Scientist: How does a nanobody grip a site made of exposed backbone, small side chains and a few hydrophobic and charged groups? That is the problem posed by this acyl-CoA thioesterase-like N-terminal HotDog domain-containing protein from Burkholderiales.

The target sequence is: MSDSNYFTRMQRGLASAPAVAGLLGGVVRVADLVAGTLESDYIATRAFLNPAGQVQGGMLGAMLDDVTAMLVTATLADGEFCTTLNLNLSFLRPAQAGPLLGRARLERRGRNVCNVVGELRQDGQVVAIATAICMLVRPA

The starting nanobody, numbered sequentially, is: QVQLQESGGGLVQAGGSLRLSCAASGSGSSNVFMGWYRQAPGKQREFVAISKKDDIYYAGSVKGRFTISRDNAKNTVYLQMNSLEPEDTAVYYCNVRYNGNKYWGQGTQVTVSA

Predicted structure:
Amino acid sequence: MSDSNYFTRMQRGLASAPAVAGLLGGVVRVADLVAGTLESDYIATRAFLNPAGQVQGGMLGAMLDDVTAMLVTATLADGEFCTTLNLNLSFLRPAQAGPLLGRARLERRGRNVCNVVGELRQDGQVVAIATAICMLVRPA
Amino acid sequence: QVQLQESGGGLVQAGGSLRLSCAASGSGSSNVFMGWYRQAPGKQREFVAISKKDDIYYAGSVKGRFTISRDNAKNTVYLQMNSLEPEDTAVYYCNVRYNGNKYWGQGTQVTVSA
């Protein structure tokens, strides 16, 4: 139970989260692997803002990359990891500095490839969406 | 690991003020997110305020009435709550985000009477 995979160890404080979690304020809120979903909390800081005072699209992309990859990671056997091959983003509304909620759903899990969709919300509204293709990597 | 101890809750009449404190052990950097959440009876836990260094954010329902601040030398975060309303009645939880994890205090009860 204690060492079933990296995701489980991370959630229990037994393994380090990726360093980018510190930058993004990223914390997994809930994972439902039966439904194939995951939610994470994020915080956009002033360092993420463009000159108009809105969160730069690339930083929203980083959050969407994280939440979709984290869902895949939660499904991995011990010793497996994933790498994002493609991340397609659409920005629907401006986002402001402050808290955001990321949600991911697994659309397909093949032997070597996963298709995942993601969204970011702020103040109850969807601000960005993504589709992701993740390759599963196994040790040699 | 991070351990959190909250204090400062209590009973207050509407329009009054309270100051919550949360001391953290095992974390001392202003580069971590520290903040406050609350949970009213029968409701989900909700965001109140969070800070990291100079970045400070509030829930819309408390903006202008609540102020978060930090004393990094004491590893302590504060929540000054002014103009309290009955709707602010909840258990208030300290939260730290460190190394991809969230750490919670045990909570302190705030009750605002009409």

Colleague: Every structure and outcome here comes from computer prediction rather than measurement. Each trial is compared with the parent sequence, the best design so far.

Scientist: Binder Lys102, in CDR3, rests against target Val27. What does Lys102→Arg do?

Colleague: It ranks about level, so lysine stays. Arginine keeps that contact and adds a salt bridge to target Asp41, without evident benefit.

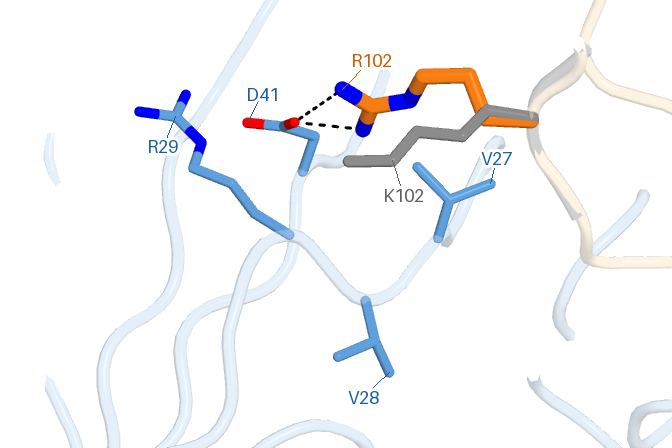
Lys102→Arg near target Val27 and Asp41, with the old side chain gray, the new one orange and target residues blue. Here and below, any dashes link polar atoms that lie close in one sampled model; the description keeps to bonds found in a majority of the models.

Scientist: Nearby Gly100 only grazes target Ala17, Ala21, Gly26 and Val27. What about Gly100→Lys?

Colleague: It is predicted to bind worse, and the model cannot place it reliably. A long, charged side chain may not fit there.

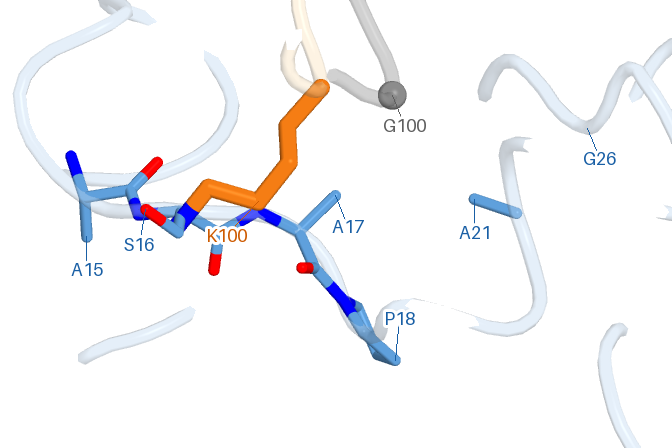
Gly100→Lys laid onto the parent's pose, near target Ala17, Ala21 and Gly26.

Scientist: And Asn99→Leu, where CDR3 meets target Ser16?

Colleague: That ranks lower. Leucine finds no consistent partner, and binder Lys52 and Asn101 lose hydrogen bonds to the target's backbone. This loop may suit a small polar neighbor.

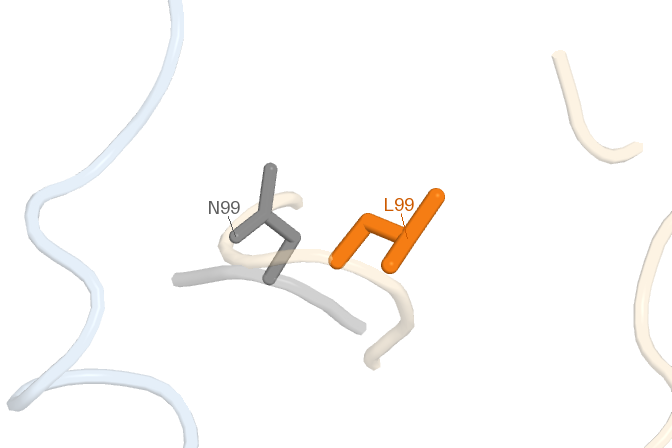
Asn99→Leu, with the old binder laid onto the new pose and no target residue close enough to draw.

Scientist: In CDR2, Ile50 lies against target Ile43. How does Ile50→Leu fare?

Colleague: It is less likely to bind, by the model, and its pose is uncertain. The two are isomers, so shape probably matters beyond hydrophobicity.

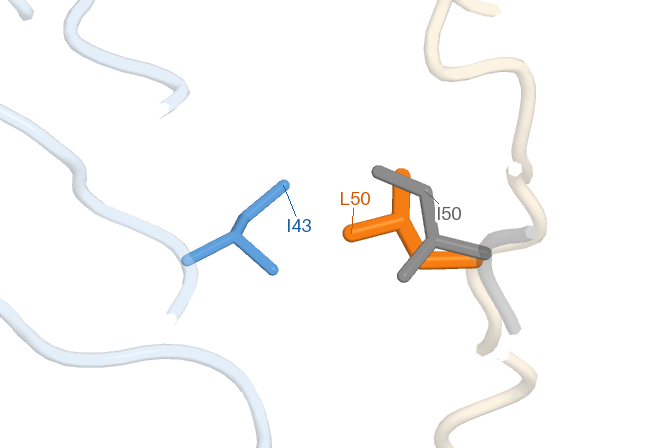
Ile50→Leu beside target Ile43.

Scientist: Arg97, in CDR3, hydrogen-bonds to target Gly25's backbone and touches Val27 and Ile43. What of Arg97→Ile?

Colleague: The ranking hardly moves, and arginine stays. Isoleucine retains only the Val27 contact, while binder Tyr57 leaves target Ile43 and bonds to Arg46's backbone. Arginine's hydrogen bond seems dispensable.

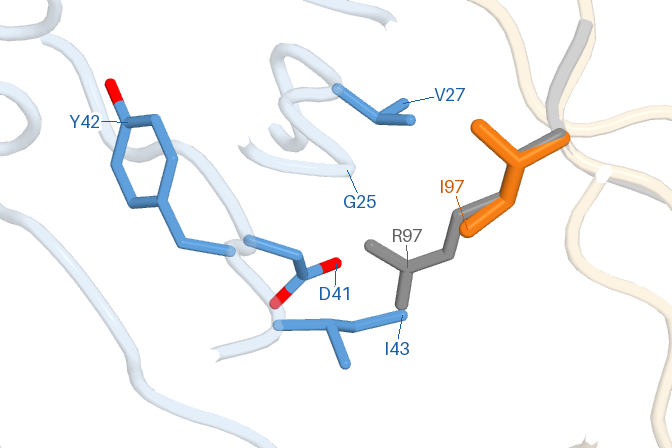
Arg97→Ile near target Gly25, Val27 and Ile43.

Scientist: Phe33, in CDR1, covers target Gly25, Ile43 and Thr45. What happens with Phe33→Leu?

Colleague: It is predicted to bind far worse, with no dependable pose. A flat ring can lie close over glycine, which a branched side chain probably cannot match.

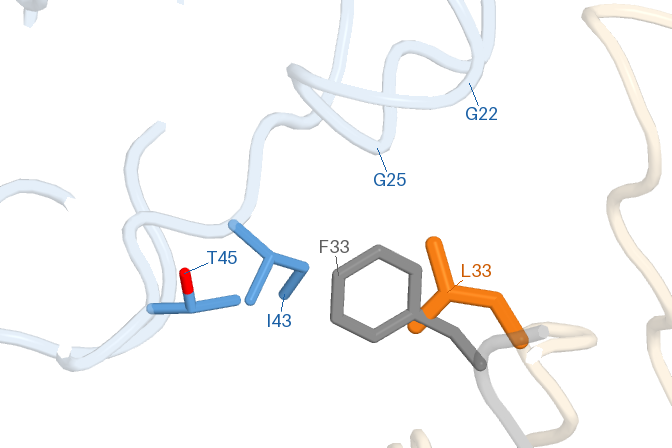
Phe33→Leu near target Gly25, Ile43 and Thr45.

Scientist: And Phe33→Tyr, at that same patch?

Colleague: Inferior by the score, and again the placement is uncertain. A ring alone seems insufficient; the added hydroxyl may lack room or a partner.

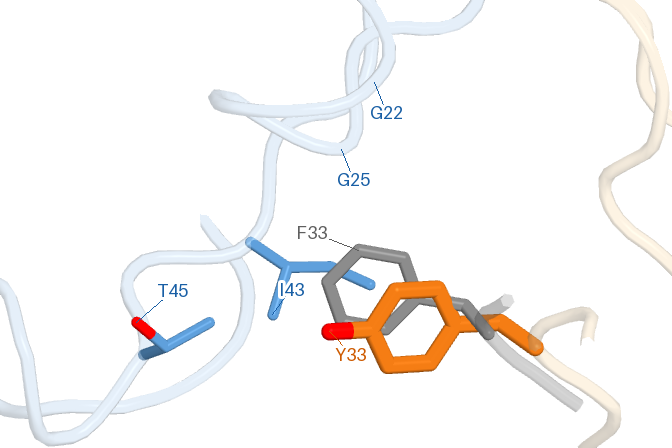
Phe33→Tyr near target Gly22, Gly25, Ile43 and Thr45.

Scientist: Asp55, in CDR2, touches target Thr45 and forms both a salt bridge and a backbone hydrogen bond with Arg46. What about Asp55→Tyr?

Colleague: The mutation is computed to be unfavorable, and no clear pose emerges. Tyrosine presumably cannot replace a compact carboxylate that accepts hydrogen bonds.

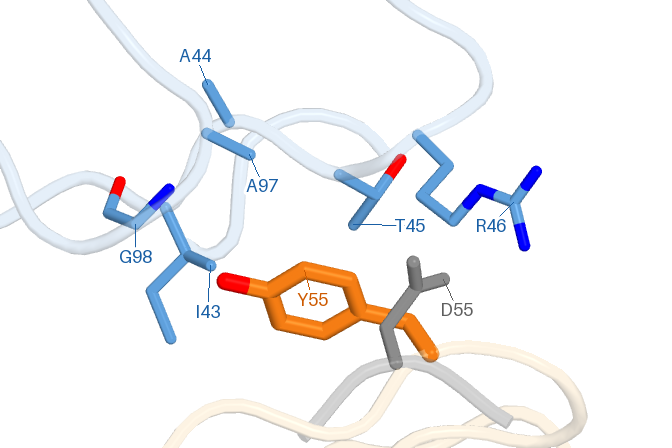
Asp55→Tyr near target Thr45 and Arg46.

Scientist: Consider Phe33→Leu, Ile50→Tyr, Asp54→Tyr and Arg97→Ser together. Three of the old residues share target Ile43, while Asp54's backbone bonds to target Arg46.

Colleague: The combination ranks lower and has no trustworthy pose. Phe33→Leu is unfavorable alone, but the individual effects cannot be separated here.

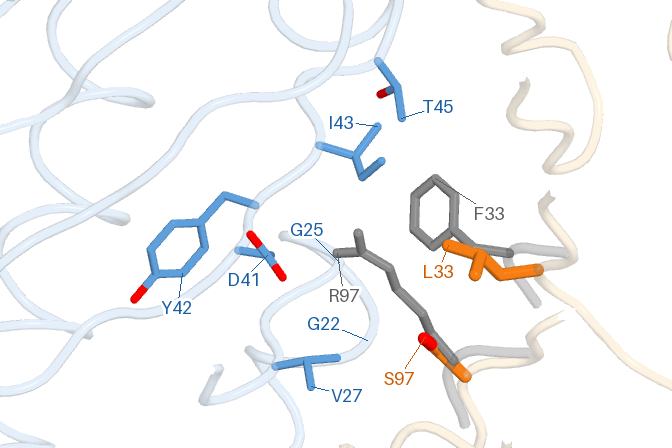
Phe33→Leu and Arg97→Ser laid onto the parent's pose, near target Gly25, Val27, Ile43 and Thr45.

Scientist: Tyr57, in CDR2, contacts target Ile43, Ala97 and Gly98 and hydrogen-bonds to Ala44's backbone. What does Tyr57→Val give?

Colleague: It is predicted to bind far better and becomes the parent sequence. Valine keeps just the Ala97 contact, but binder Asp55 gains hydrogen bonds to target Thr45 and Ala47's backbone, and binder Arg97 settles against target Gly25. Removing the bulky ring may let its neighbors seat more closely.

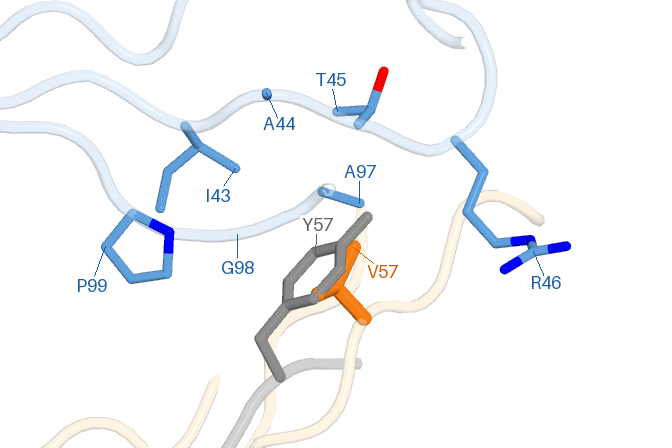
Tyr57→Val near target Ile43, Ala44, Ala97 and Gly98.

Scientist: In this parent, binder Arg97 bonds to target Gly25 and lies against it, Val27 and Ile43. How does Arg97→Ile fare here?

Colleague: This time it ranks higher and is carried forward. Isoleucine touches only Gly25, so contacts don't explain the gain, though it may avoid the cost of partly burying a charge. A mutation that is neutral beside binder Tyr57 can help beside Val57.

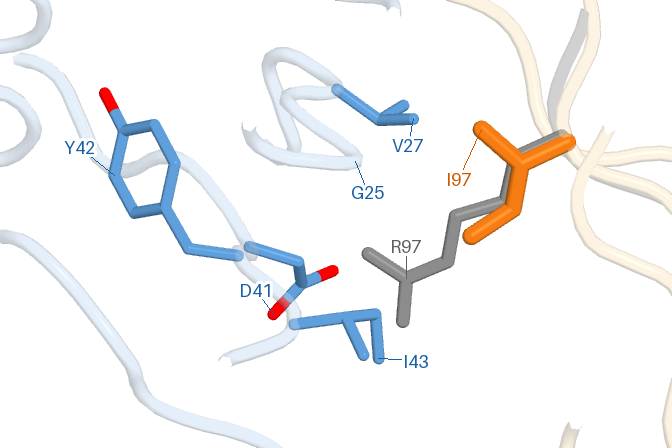
Arg97→Ile near target Gly25, Val27, Asp41 and Ile43.

Scientist: Binder Gly100 now skims target Ala17, Gly26, Val27 and Val28. What about Gly100→Tyr?

Colleague: It is much less likely to bind, by the model. Tyrosine makes extensive contacts, reaching target Met10 and Met70 and hydrogen-bonding to Val28's backbone and Asp66. Yet binder Asp55 loses its packing against target Arg46 and its bond to Ala47. Accommodating the ring may pull the interface out of register.

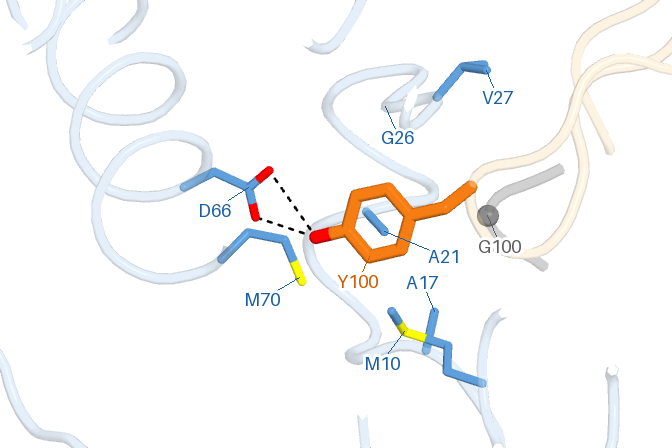
Gly100→Tyr among target Met10, Ala17, Val27, Asp66 and Met70.

Scientist: Binder Val57 sits by target Thr45 and Ala97. And Val57→Glu?

Colleague: That ranks far lower. Glutamate touches target Arg46 and Ala97, but binder Asp55 loses its bonds to the backbone of Arg46 and Ala47. Like tyrosine, a side chain longer than valine seems to interfere with Asp55, and here the like charges may also repel.

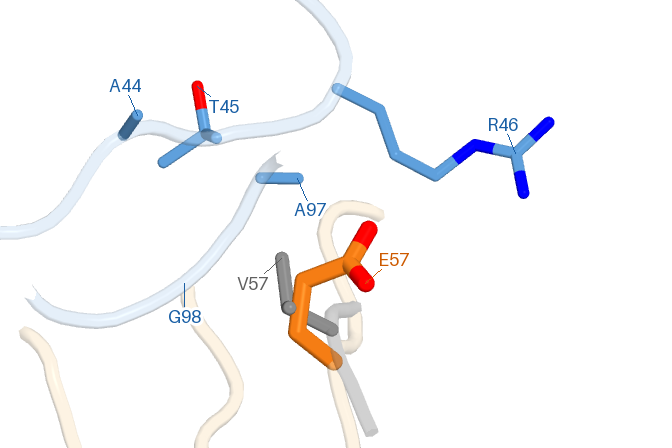
Val57→Glu near target Thr45, Arg46 and Ala97.

Scientist: What does Gly100→Glu do, where the binder's glycine brushes target Ala17 and Gly26?

Colleague: It is predicted to bind worse. Glutamate meets target Ala17 and Ala21, while binder Ile97 leaves target Gly25 and binder Asn99 loses a bond to Ala17's backbone. Positive, aromatic and negative replacements all rank lower, suggesting a need for glycine's size or flexibility.

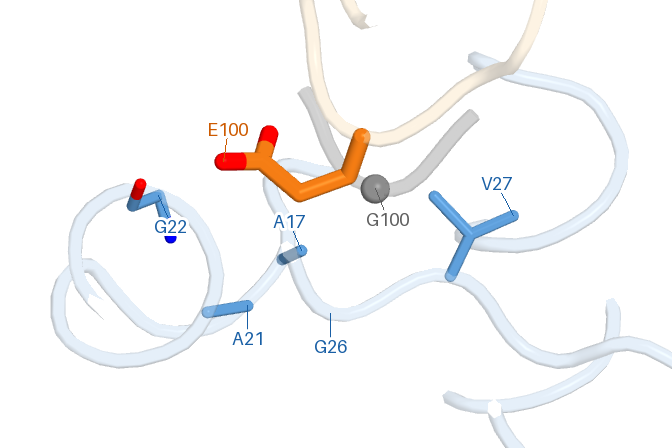
Gly100→Glu near target Ala17, Ala21 and Gly26.

Scientist: Take Asn31→Glu, Ile56→Lys, Asn101→Leu and Lys102→Arg together. In CDR1, Asn31 has no regular partner; in CDR2, Ile56 grazes target Arg46. In CDR3, Asn101 brushes target Met10, Gln11 and Val27, and Lys102 now touches Val27 and pairs with Asp41.

Colleague: The set is superior by the score and becomes the parent sequence. Leu101 packs against target Gln11, Arg102 keeps the Val27 contact and salt bridge, and Glu31 and Lys56 remain peripheral. Binder Ile97 and Asn99 gain contacts with target Val27 and Ser16, respectively, though binder Lys52 loses its bond to target Gly22. Closer CDR3 packing may help, but no single mutation can be credited.

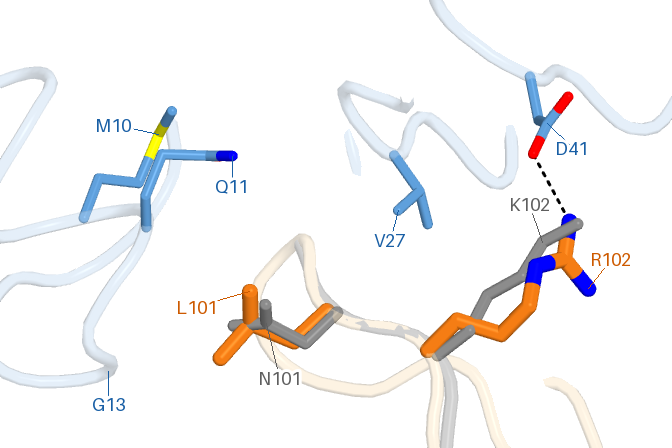
Lys102→Arg and Asn101→Leu near target Met10, Gln11, Val27 and Asp41.

Scientist: What about Phe33→Tyr, Asp55→Gly, Asn99→Thr and Arg102→Tyr together? The old residues engage, respectively, the target's Ile43 patch, Thr45 through Ala47, Ser16 and Ala17, and Val27 and Asp41.

Colleague: This is computed to be strongly unfavorable, with no reliable pose. Disturbing several anchors at once is a plausible cause, though their shares are unknown.

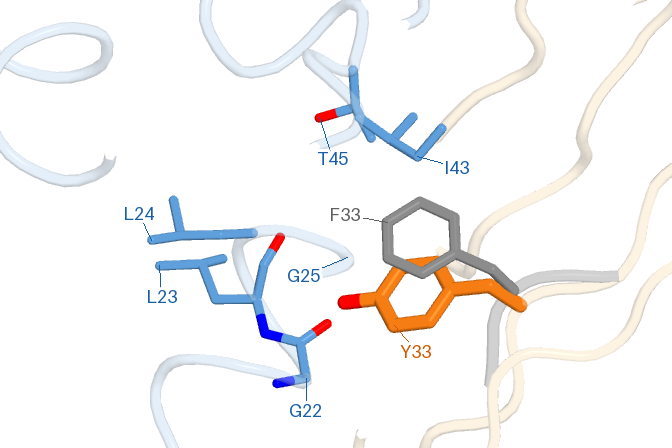
Phe33→Tyr laid onto the parent's pose, near target Gly25, Ile43 and Thr45.

Scientist: Which design comes out best overall?

Colleague: The one carrying Asn31→Glu, Ile56→Lys, Tyr57→Val, Arg97→Ile, Asn101→Leu and Lys102→Arg. It is predicted to bind far better than the start, with a confidently modelled interface.

Its sequence is: QVQLQESGGGLVQAGGSLRLSCAASGSGSSEVFMGWYRQAPGKQREFVAISKKDDKVYAGSVKGRFTISRDNAKNTVYLQMNSLEPEDTAVYYCNVIYNGLRYWGQGTQVTVSA

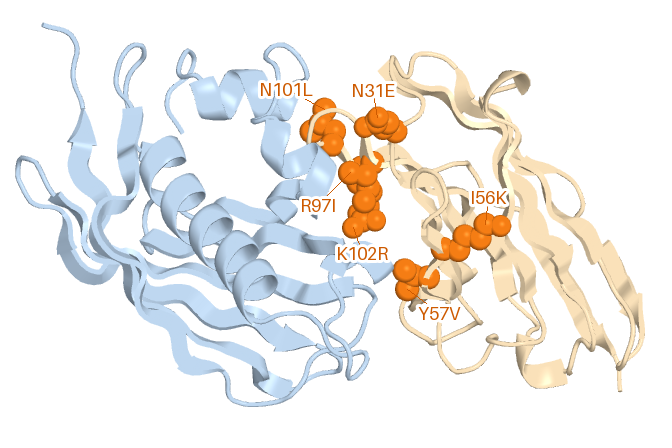
The final complex, with the target pale blue, the binder pale orange and side chains that differ from the start as orange spheres.

Scientist: So what does this target want from a binder?

Colleague: The predictions favor a hydrophobic center: binder Phe33 and Ile50 against target Ile43, and binder Ile97 over target Gly25 and Val27. Framework Phe47 touches target Pro99, though its importance is untested. On one side, they favor binder Asp55 bonding to target Thr45 and the backbone of Arg46 and Ala47, with a small nonpolar neighbor, Val57. On the other, they favor polar Asn99 and unencumbered Gly100 in CDR3. Binder Leu101 at target Gln11 and Arg102 at target Asp41 fit too, but are supported only as part of a group.

They disfavor even conservative swaps at binder positions 33 and 50, losing the aspartate at 55, bulk or negative charge at 57, and large side chains at 100. Extra contacts are not expected to help when they displace Asp55's hydrogen bonds.